The surface that the nanobody covers on its target, a DUF1659 domain-containing protein from Anaerovibrio lipolyticus, combines strands and loops from two separate stretches of the chain. Acidic side chains lie there among isoleucines, prolines and a few polar residues.

The target sequence is: MVNRTVVSSALKFGFETEEEKNGQPVIETKTISNMNGLASDEDFQAVAGEIAPLYNKIPDIVYRVDTVALEAA

The starting nanobody is: QVQLQESGGGLVQAGGSLRLSCATSTHISSFKRMAWFRQAPGKEREFVAVLRFKRDKTDYANSVKNRFTISRDNAKNTVYLQMNSLKPEDTAVYYCAAVRIVGNFDNEELYKNWGQGTQVTVSS

The two are predicted to dock like this:
Amino acid sequence: MVNRTVVSSALKFGFETEEEKNGQPVIETKTISNMNGLASDEDFQAVAGEIAPLYNKIPDIVYRVDTVALEAA
Amino acid sequence: QVQLQESGGGLVQAGGSLRLSCATSTHISSFKRMAWFRQAPGKEREFVAVLRFKRDKTDYANSVKNRFTISRDNAKNTVYLQMNSLKPEDTAVYYCAAVRIVGNFDNEELYKNWGQGTQVTVSS
Repeated sequence: MVNRTVVSSALKFGFETEEEKNGQPVIETKTISNMNGLASDEDFQAVAGEIAPLYNKIPDIVYRVDTVALEAA
Repeated sequence: QVQLQESGGGLVQAGGSLRLSCATSTHISSFKRMAWFRQAPGKEREFVAVLRFKRDKTDYANSVKNRFTISRDNAKNTVYLQMNSLKPEDTAVYYCAAVRIVGNFDNEELYKNWGQGTQVTVSS
């Protein structure tokens, strides 16, 4: 059995640019660190809606990024 | 729940043309991208074409470049695939797909909404 502990969480916004690499669009990101790792995905989405207007453009994608430590039971 | 419905498939002789349609149950602008994929018998499903709505940009698989054109009609909530100079190797079930997030446009795993597919058969 492997135990999981969320040691950090972040909210990340992606903005598609006009640049391409390897035939795919380049996505610029902005990260909000120190999110509550115990919060629901719905809570993360709600916070994203409150923060996104501060960037003066609409994000093309919103990520939740959790860093998880694994421990052998 | 979003529904996608393909139409326009059929049997056509090599060198002929078909236009596929993909109608959506919601406003087409609610998506970031709509794409066509195809699957021939015994083969993996492959990317064909994508329309990126924000900048109205298109991209195509190399095998269909200059023969296929993806386009849209916002008033009808429909995306089209005009297929010209058809070859027997274009024979496949063609699927319409849509996604509300960005990423690699040929990665089928990103597309959450799929149609049921329409058969295109190109005879010699």

On the target, Phe15, Glu16, Ile27, Asp60 and Ile61 lie in strands, while Thr17, Glu18, Glu20, Gly23, Gln24, Pro25, Ile58 and Pro59 lie in loops. Numbering is sequential along each chain and follows no antibody scheme. All structures and rankings here come from prediction, and no affinity has been measured. Each mutant is made from, and compared with, the best design so far, called the reference. Initially this is the starting nanobody, which the prediction cannot place on the target with confidence.

G103Y, in the binder's CDR3, ranks lower than the reference. Tyrosine adds a large ring and restricts a backbone that glycine leaves flexible, but neither design docks convincingly, so no contact accounts for the drop.

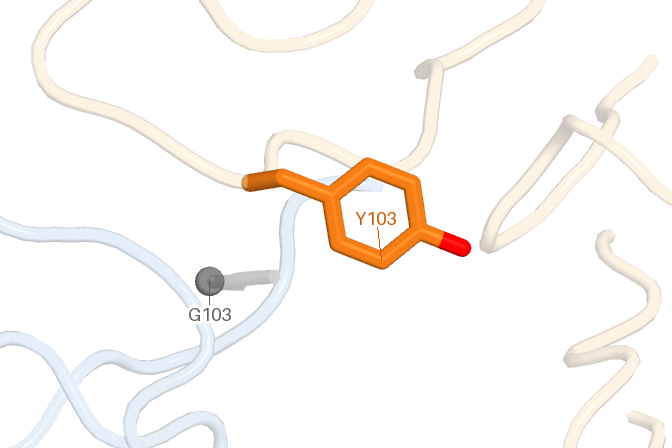
G103Y, with the old binder overlaid on the new pose and no target residue near enough to draw; close-ups show the old side chain in gray, the new in orange and target residues in blue. Each close-up shows one of several predicted models, with close polar atoms joined by dashes; the text goes by what most predictions agree on, which may be fewer bonds.

R52N, in CDR2, scores about level with the reference and is not kept. A long, positive side chain becomes short and neutral, and the binder's placement remains uncertain.

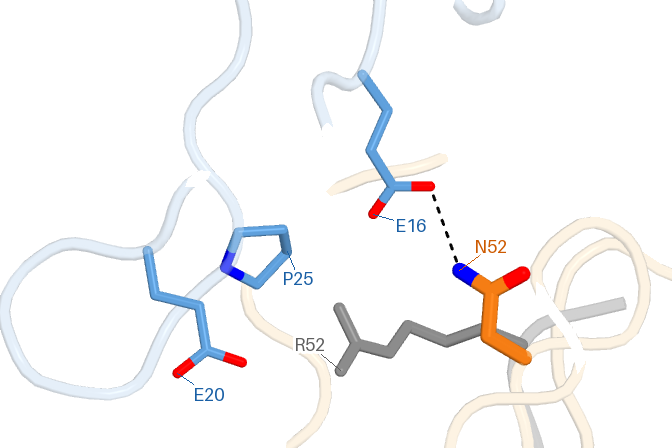
R52N beside target Glu16, Glu20 and Pro25.

With G103D, the mutant scores below the reference. Again there is no reliable pose to interpret. Since both an acid and an aromatic ring fare worse, the small size or flexibility of glycine may matter at this position.

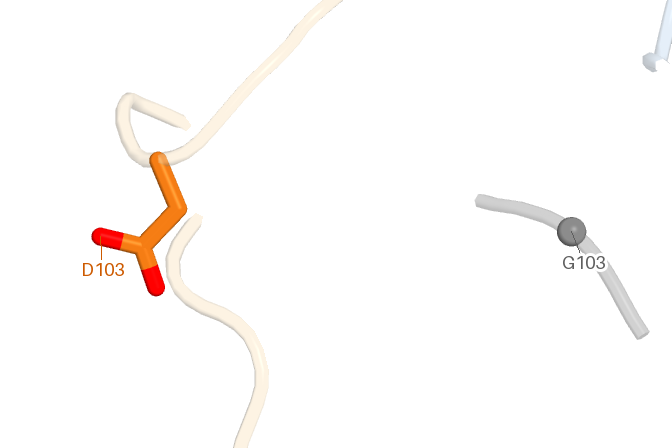
G103D, with the old binder overlaid on the new pose and no target residue within drawing range.

The CDR3 change I101L also ranks lower. It keeps the size and hydrophobicity of the side chain and only moves its branch point, and the uncertain poses leave the loss unexplained.

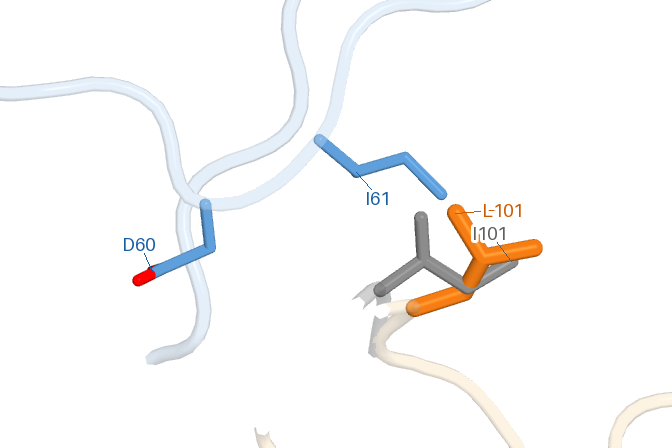
I101L near target Asp60 and Ile61.

F105Q, further along CDR3, scores below the reference. Trading an aromatic ring for a polar amide removes hydrophobic surface, although neither model is dependable enough to show what that surface would touch.

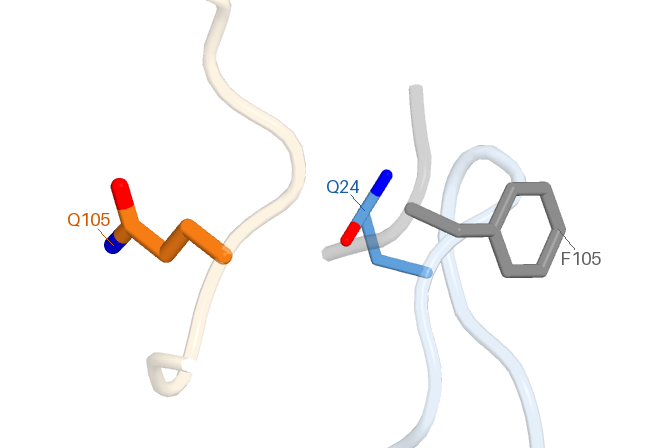
F105Q near target Gln24, with the old binder overlaid on the new pose.

The CDR1 mutant K32R ranks higher and becomes the reference. A credible pose now emerges, in which the binder's Arg32 forms a salt bridge with target Asp60 and a hydrogen bond to the backbone of target Pro59. Lysine is also positive, but arginine reaches slightly further and offers more hydrogen-bond donors, which may help settle this otherwise poorly defined complex.

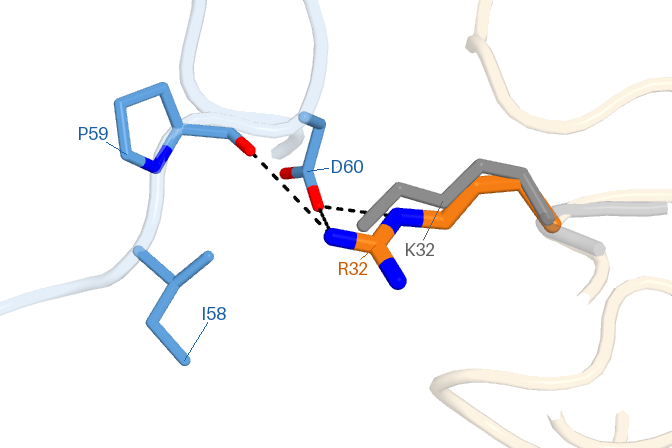
K32R with target Ile58, Pro59 and Asp60.

F105L scores far below this new reference. The binder's Phe105 rests against Gln24 and Pro25 in the target loop, and its backbone hydrogen bonds to Gln24. With leucine, the pose becomes uncertain. Aromatic rings often stack well against proline, and a smaller, branched side chain probably covers this loop less effectively.

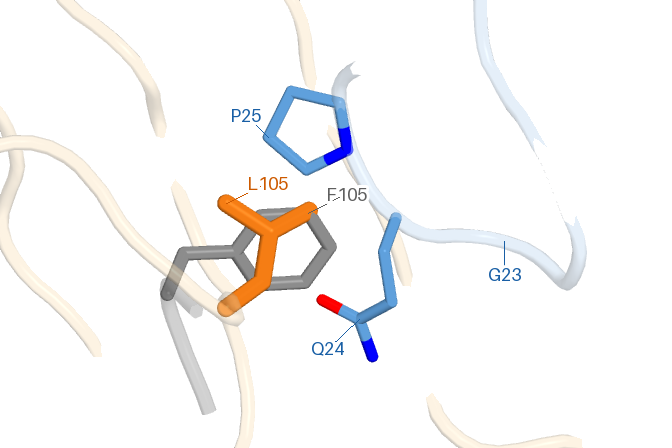
F105L beside target Gly23, Gln24 and Pro25.

R52W ranks much lower. In the reference, the binder's Arg52 makes salt bridges with both Glu16 and Glu20 of the target. Tryptophan is bulky and uncharged, and the mutant has no well-defined placement. The earlier indifference to asparagine here was seen in a design that had no reliable interface to lose.

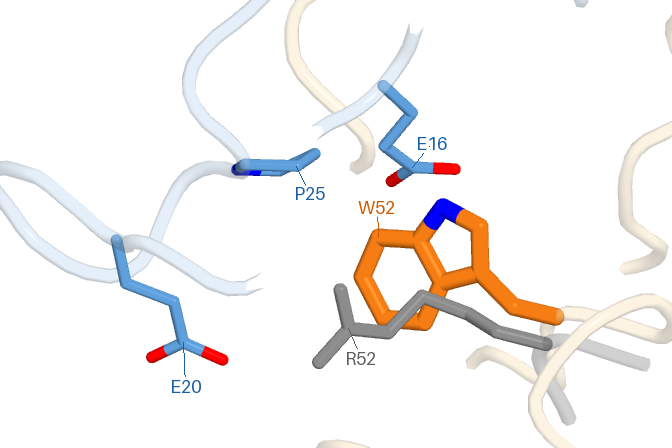
R52W among target Glu16, Glu20 and Pro25.

G103K falls far below the reference. The binder's Gly103 only grazes target Gln24 and Ile27, yet the lysine mutant no longer docks with confidence. Aromatic, acidic and basic replacements have all ranked lower, which suggests a need for glycine's flexibility or small size, regardless of charge.

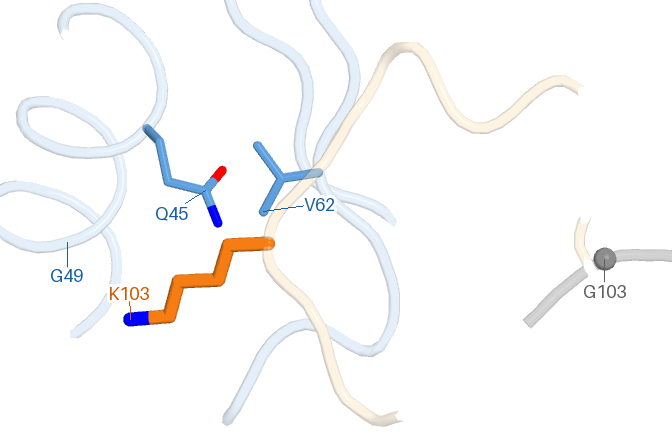
G103K overlaid on the earlier design's pose, with target Gln45, Gly49 and Val62 drawn.

For R32I, the ranking is much lower. An isoleucine side chain can supply neither the salt bridge to target Asp60 nor the hydrogen bond to the backbone of target Pro59, and the pose dissolves into uncertainty. This CDR1 position appears to need a long, positive side chain.

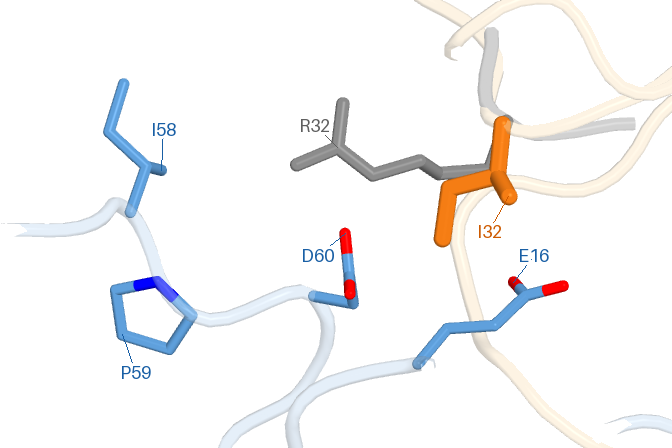
R32I with target Glu16, Ile58, Pro59 and Asp60.

The CDR3 mutant D106G scores well below the reference, by a large margin. The binder's Asp106 hydrogen bonds to target Gln24, whereas the glycine version cannot be placed reliably. Losing that bond and loosening the CDR3 backbone could both contribute.

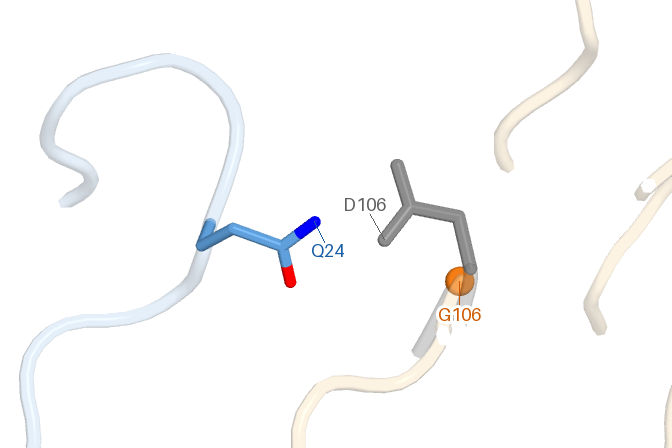
D106G overlaid on the earlier design's pose, next to target Gln24.

R52D ranks far lower. It puts a negative charge where the binder's arginine pairs with target Glu16 and Glu20, and no trustworthy pose results. Repulsion is plausible, but neutral tryptophan also fares badly, so losing the salt bridges may be sufficient.

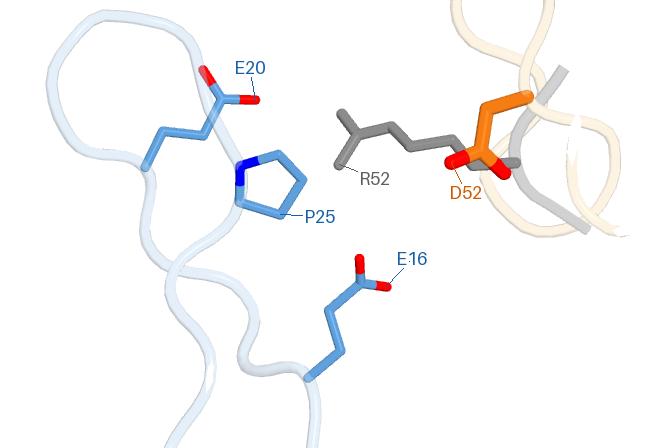
R52D beside target Glu16, Glu20 and Pro25.

The CDR2 mutant R55F scores far above the reference and replaces it. The binder's Arg55 lay along target Thr17 and Glu18, with a salt bridge to Glu18 and a hydrogen bond to the backbone of Glu16. Phenylalanine gives up both polar interactions and lies against all three residues, while the neighbouring binder Lys54 gains a hydrogen bond to the Glu16 backbone. The ring probably suits the nonpolar parts of these side chains, so even an acidic stretch can offer a useful packing surface.

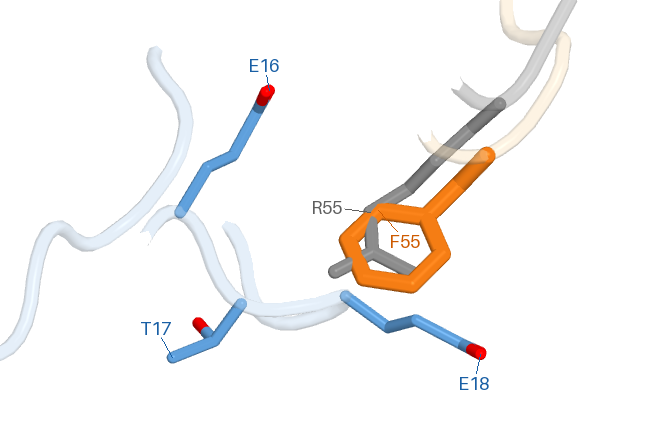
R55F against target Glu16, Thr17 and Glu18.

R33Y, in CDR1, ranks higher and is carried forward as the reference. The binder's Arg33 formed a salt bridge with target Glu16, while Tyr33 both hydrogen bonds to that glutamate and packs against it. Tyrosine may be favored because it keeps a polar link while adding a broad contact surface.

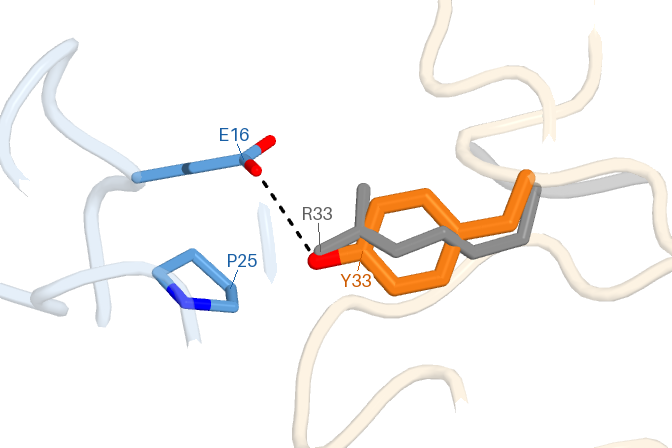
R33Y with target Glu16 and Pro25.

F105Y scores below the reference. Like phenylalanine, the tyrosine touches target Gly23, Gln24 and Pro25, and it also reaches Glu20. Its hydrogen bond goes to the backbone of Gly23, replacing the one to Gln24. Elsewhere, binder Arg32 gains a salt bridge with target Glu16, and binder Arg52 gains bonds to the backbone of target Thr17 and Glu18. However, binder Lys54 loses its bond to the Glu16 backbone, binder Ile101 leaves target Ile61, and binder Val102 loses its backbone pairing with target Asp60. The added hydroxyl seems to shift the binder at the expense of these strand contacts.

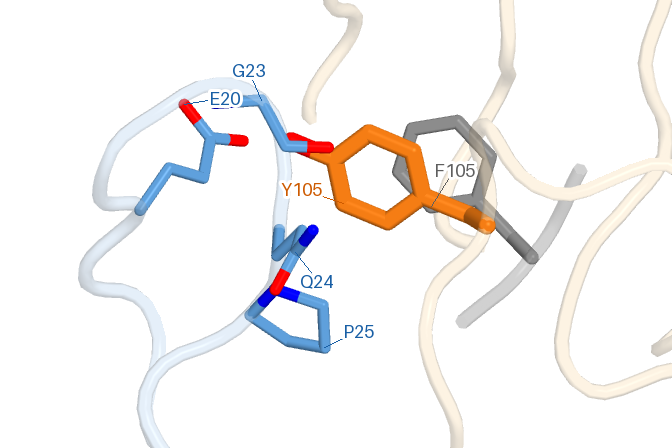
F105Y with target Glu20, Gly23, Gln24 and Pro25.

With F55E, the design ranks much lower. The ring that covers target Glu16, Thr17 and Glu18 gives way to an acid, and the pose is no longer dependable. Glutamate presumably packs less well and is repelled by the two target glutamates, making it a poor match where arginine is workable and phenylalanine preferred.

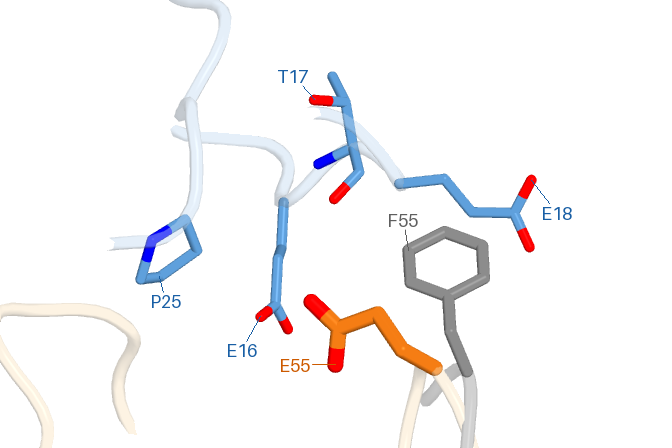
F55E overlaid on the earlier design's pose, with target Glu16, Thr17, Glu18 and Pro25.

The reversion R32K ranks about the same as the reference, which retains arginine. Either side chain lies against target Asp60 and forms a salt bridge with it. Arginine's earlier advantage therefore seems to depend on context: with Tyr33 and Phe55 present in the binder, either positive residue serves.

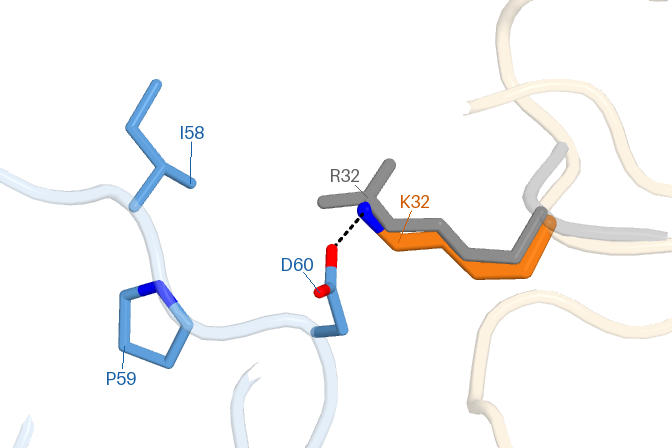
R32K near target Ile58, Pro59 and Asp60.

D106Y scores far below the reference. The tyrosine touches target Gln24 but lacks the hydrogen bond that aspartate makes to it. Binder Asn104 gains a bond to Gln24, binder Lys57 engages target Glu20 and the backbone of Glu18, and binder Asp59 no longer sits close to the like charge of Glu20. Against these apparent gains, binder Tyr33 loses both its hydrogen bond and its packing with target Glu16. Together with the glycine result, this suggests that the aspartate's bond helps hold the wider interface in place.

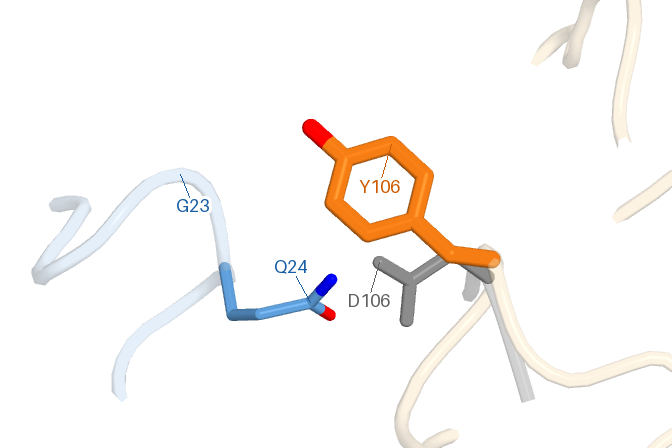
D106Y beside target Gly23 and Gln24.

Made on the current reference, F105L ranks lower, though less severely than before. Leucine keeps the backbone hydrogen bond to target Gln24 and the contact with Pro25, but no longer packs against Gly23 or Gln24. Binder Arg52 gains contact with Pro25 and bonds to the backbone of target Thr17 and Glu18. Meanwhile, binder Lys54 loses its bond to the backbone of target Glu16 and its packing on target Asp60, and binder Val102 loses its backbone pairing with Asp60. The two hydrogen bonds are also lost with tyrosine, suggesting that phenylalanine's exact shape helps seat the binder.

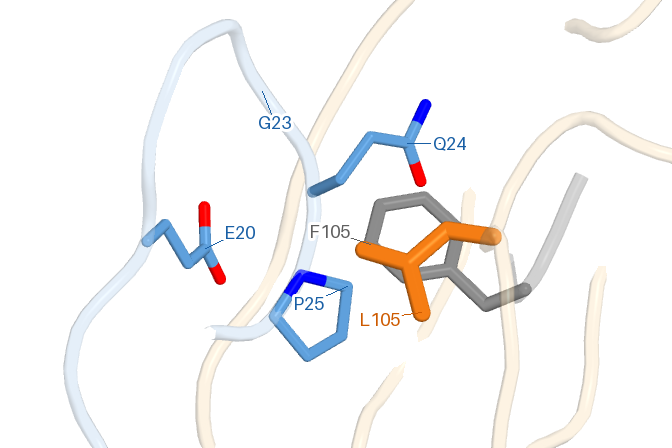
F105L with target Glu20, Gly23, Gln24 and Pro25.

The best design overall is K32R+R33Y+R55F. It ranks far above the starting nanobody, and its interface is predicted with moderate confidence.

Its sequence is: QVQLQESGGGLVQAGGSLRLSCATSTHISSFRYMAWFRQAPGKEREFVAVLRFKFDKTDYANSVKNRFTISRDNAKNTVYLQMNSLKPEDTAVYYCAAVRIVGNFDNEELYKNWGQGTQVTVSS

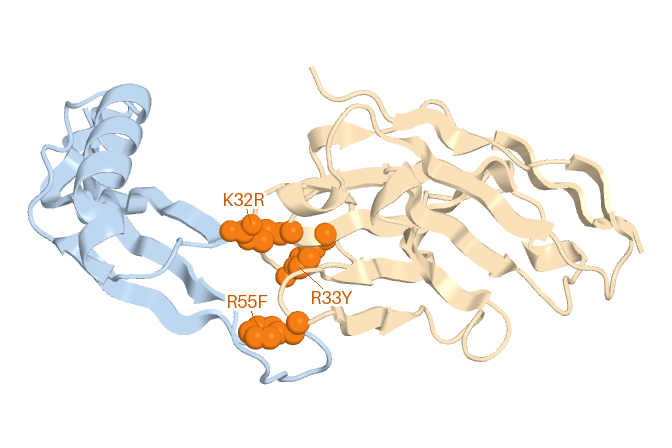
The whole final complex, with the target in pale blue, the binder in pale orange and the side chains that differ from the start as orange spheres.

On this target, the predictions favor a binder that combines positive charges with aromatic packing. Binder position 32 calls for arginine or, in the improved background, lysine to pair with target Asp60, and position 52 for arginine to bridge target Glu16 and Glu20. Binder Lys54, never itself changed, links Asp60 to the Glu16 backbone. Not every nearby acid is best met with a positive charge: tyrosine at binder position 33, against Glu16, and phenylalanine at 55, across target residues 16 to 18, both outrank arginine.

In CDR3, the predictions favor phenylalanine at 105 over the target's Gly23 to Pro25 loop, aspartate at 106 to bond with target Gln24, and glycine at 103. Binder Ile101 and Val102 rest against target Ile61, and Val102 also contacts target Glu16 and Ile27 and pairs its backbone with Asp60. They disfavor acids at binder positions 52 and 55, isoleucine at 32, tryptophan at 52 and every replacement tried in CDR3, including conservative ones that gain local contacts while giving up those along the target's strands.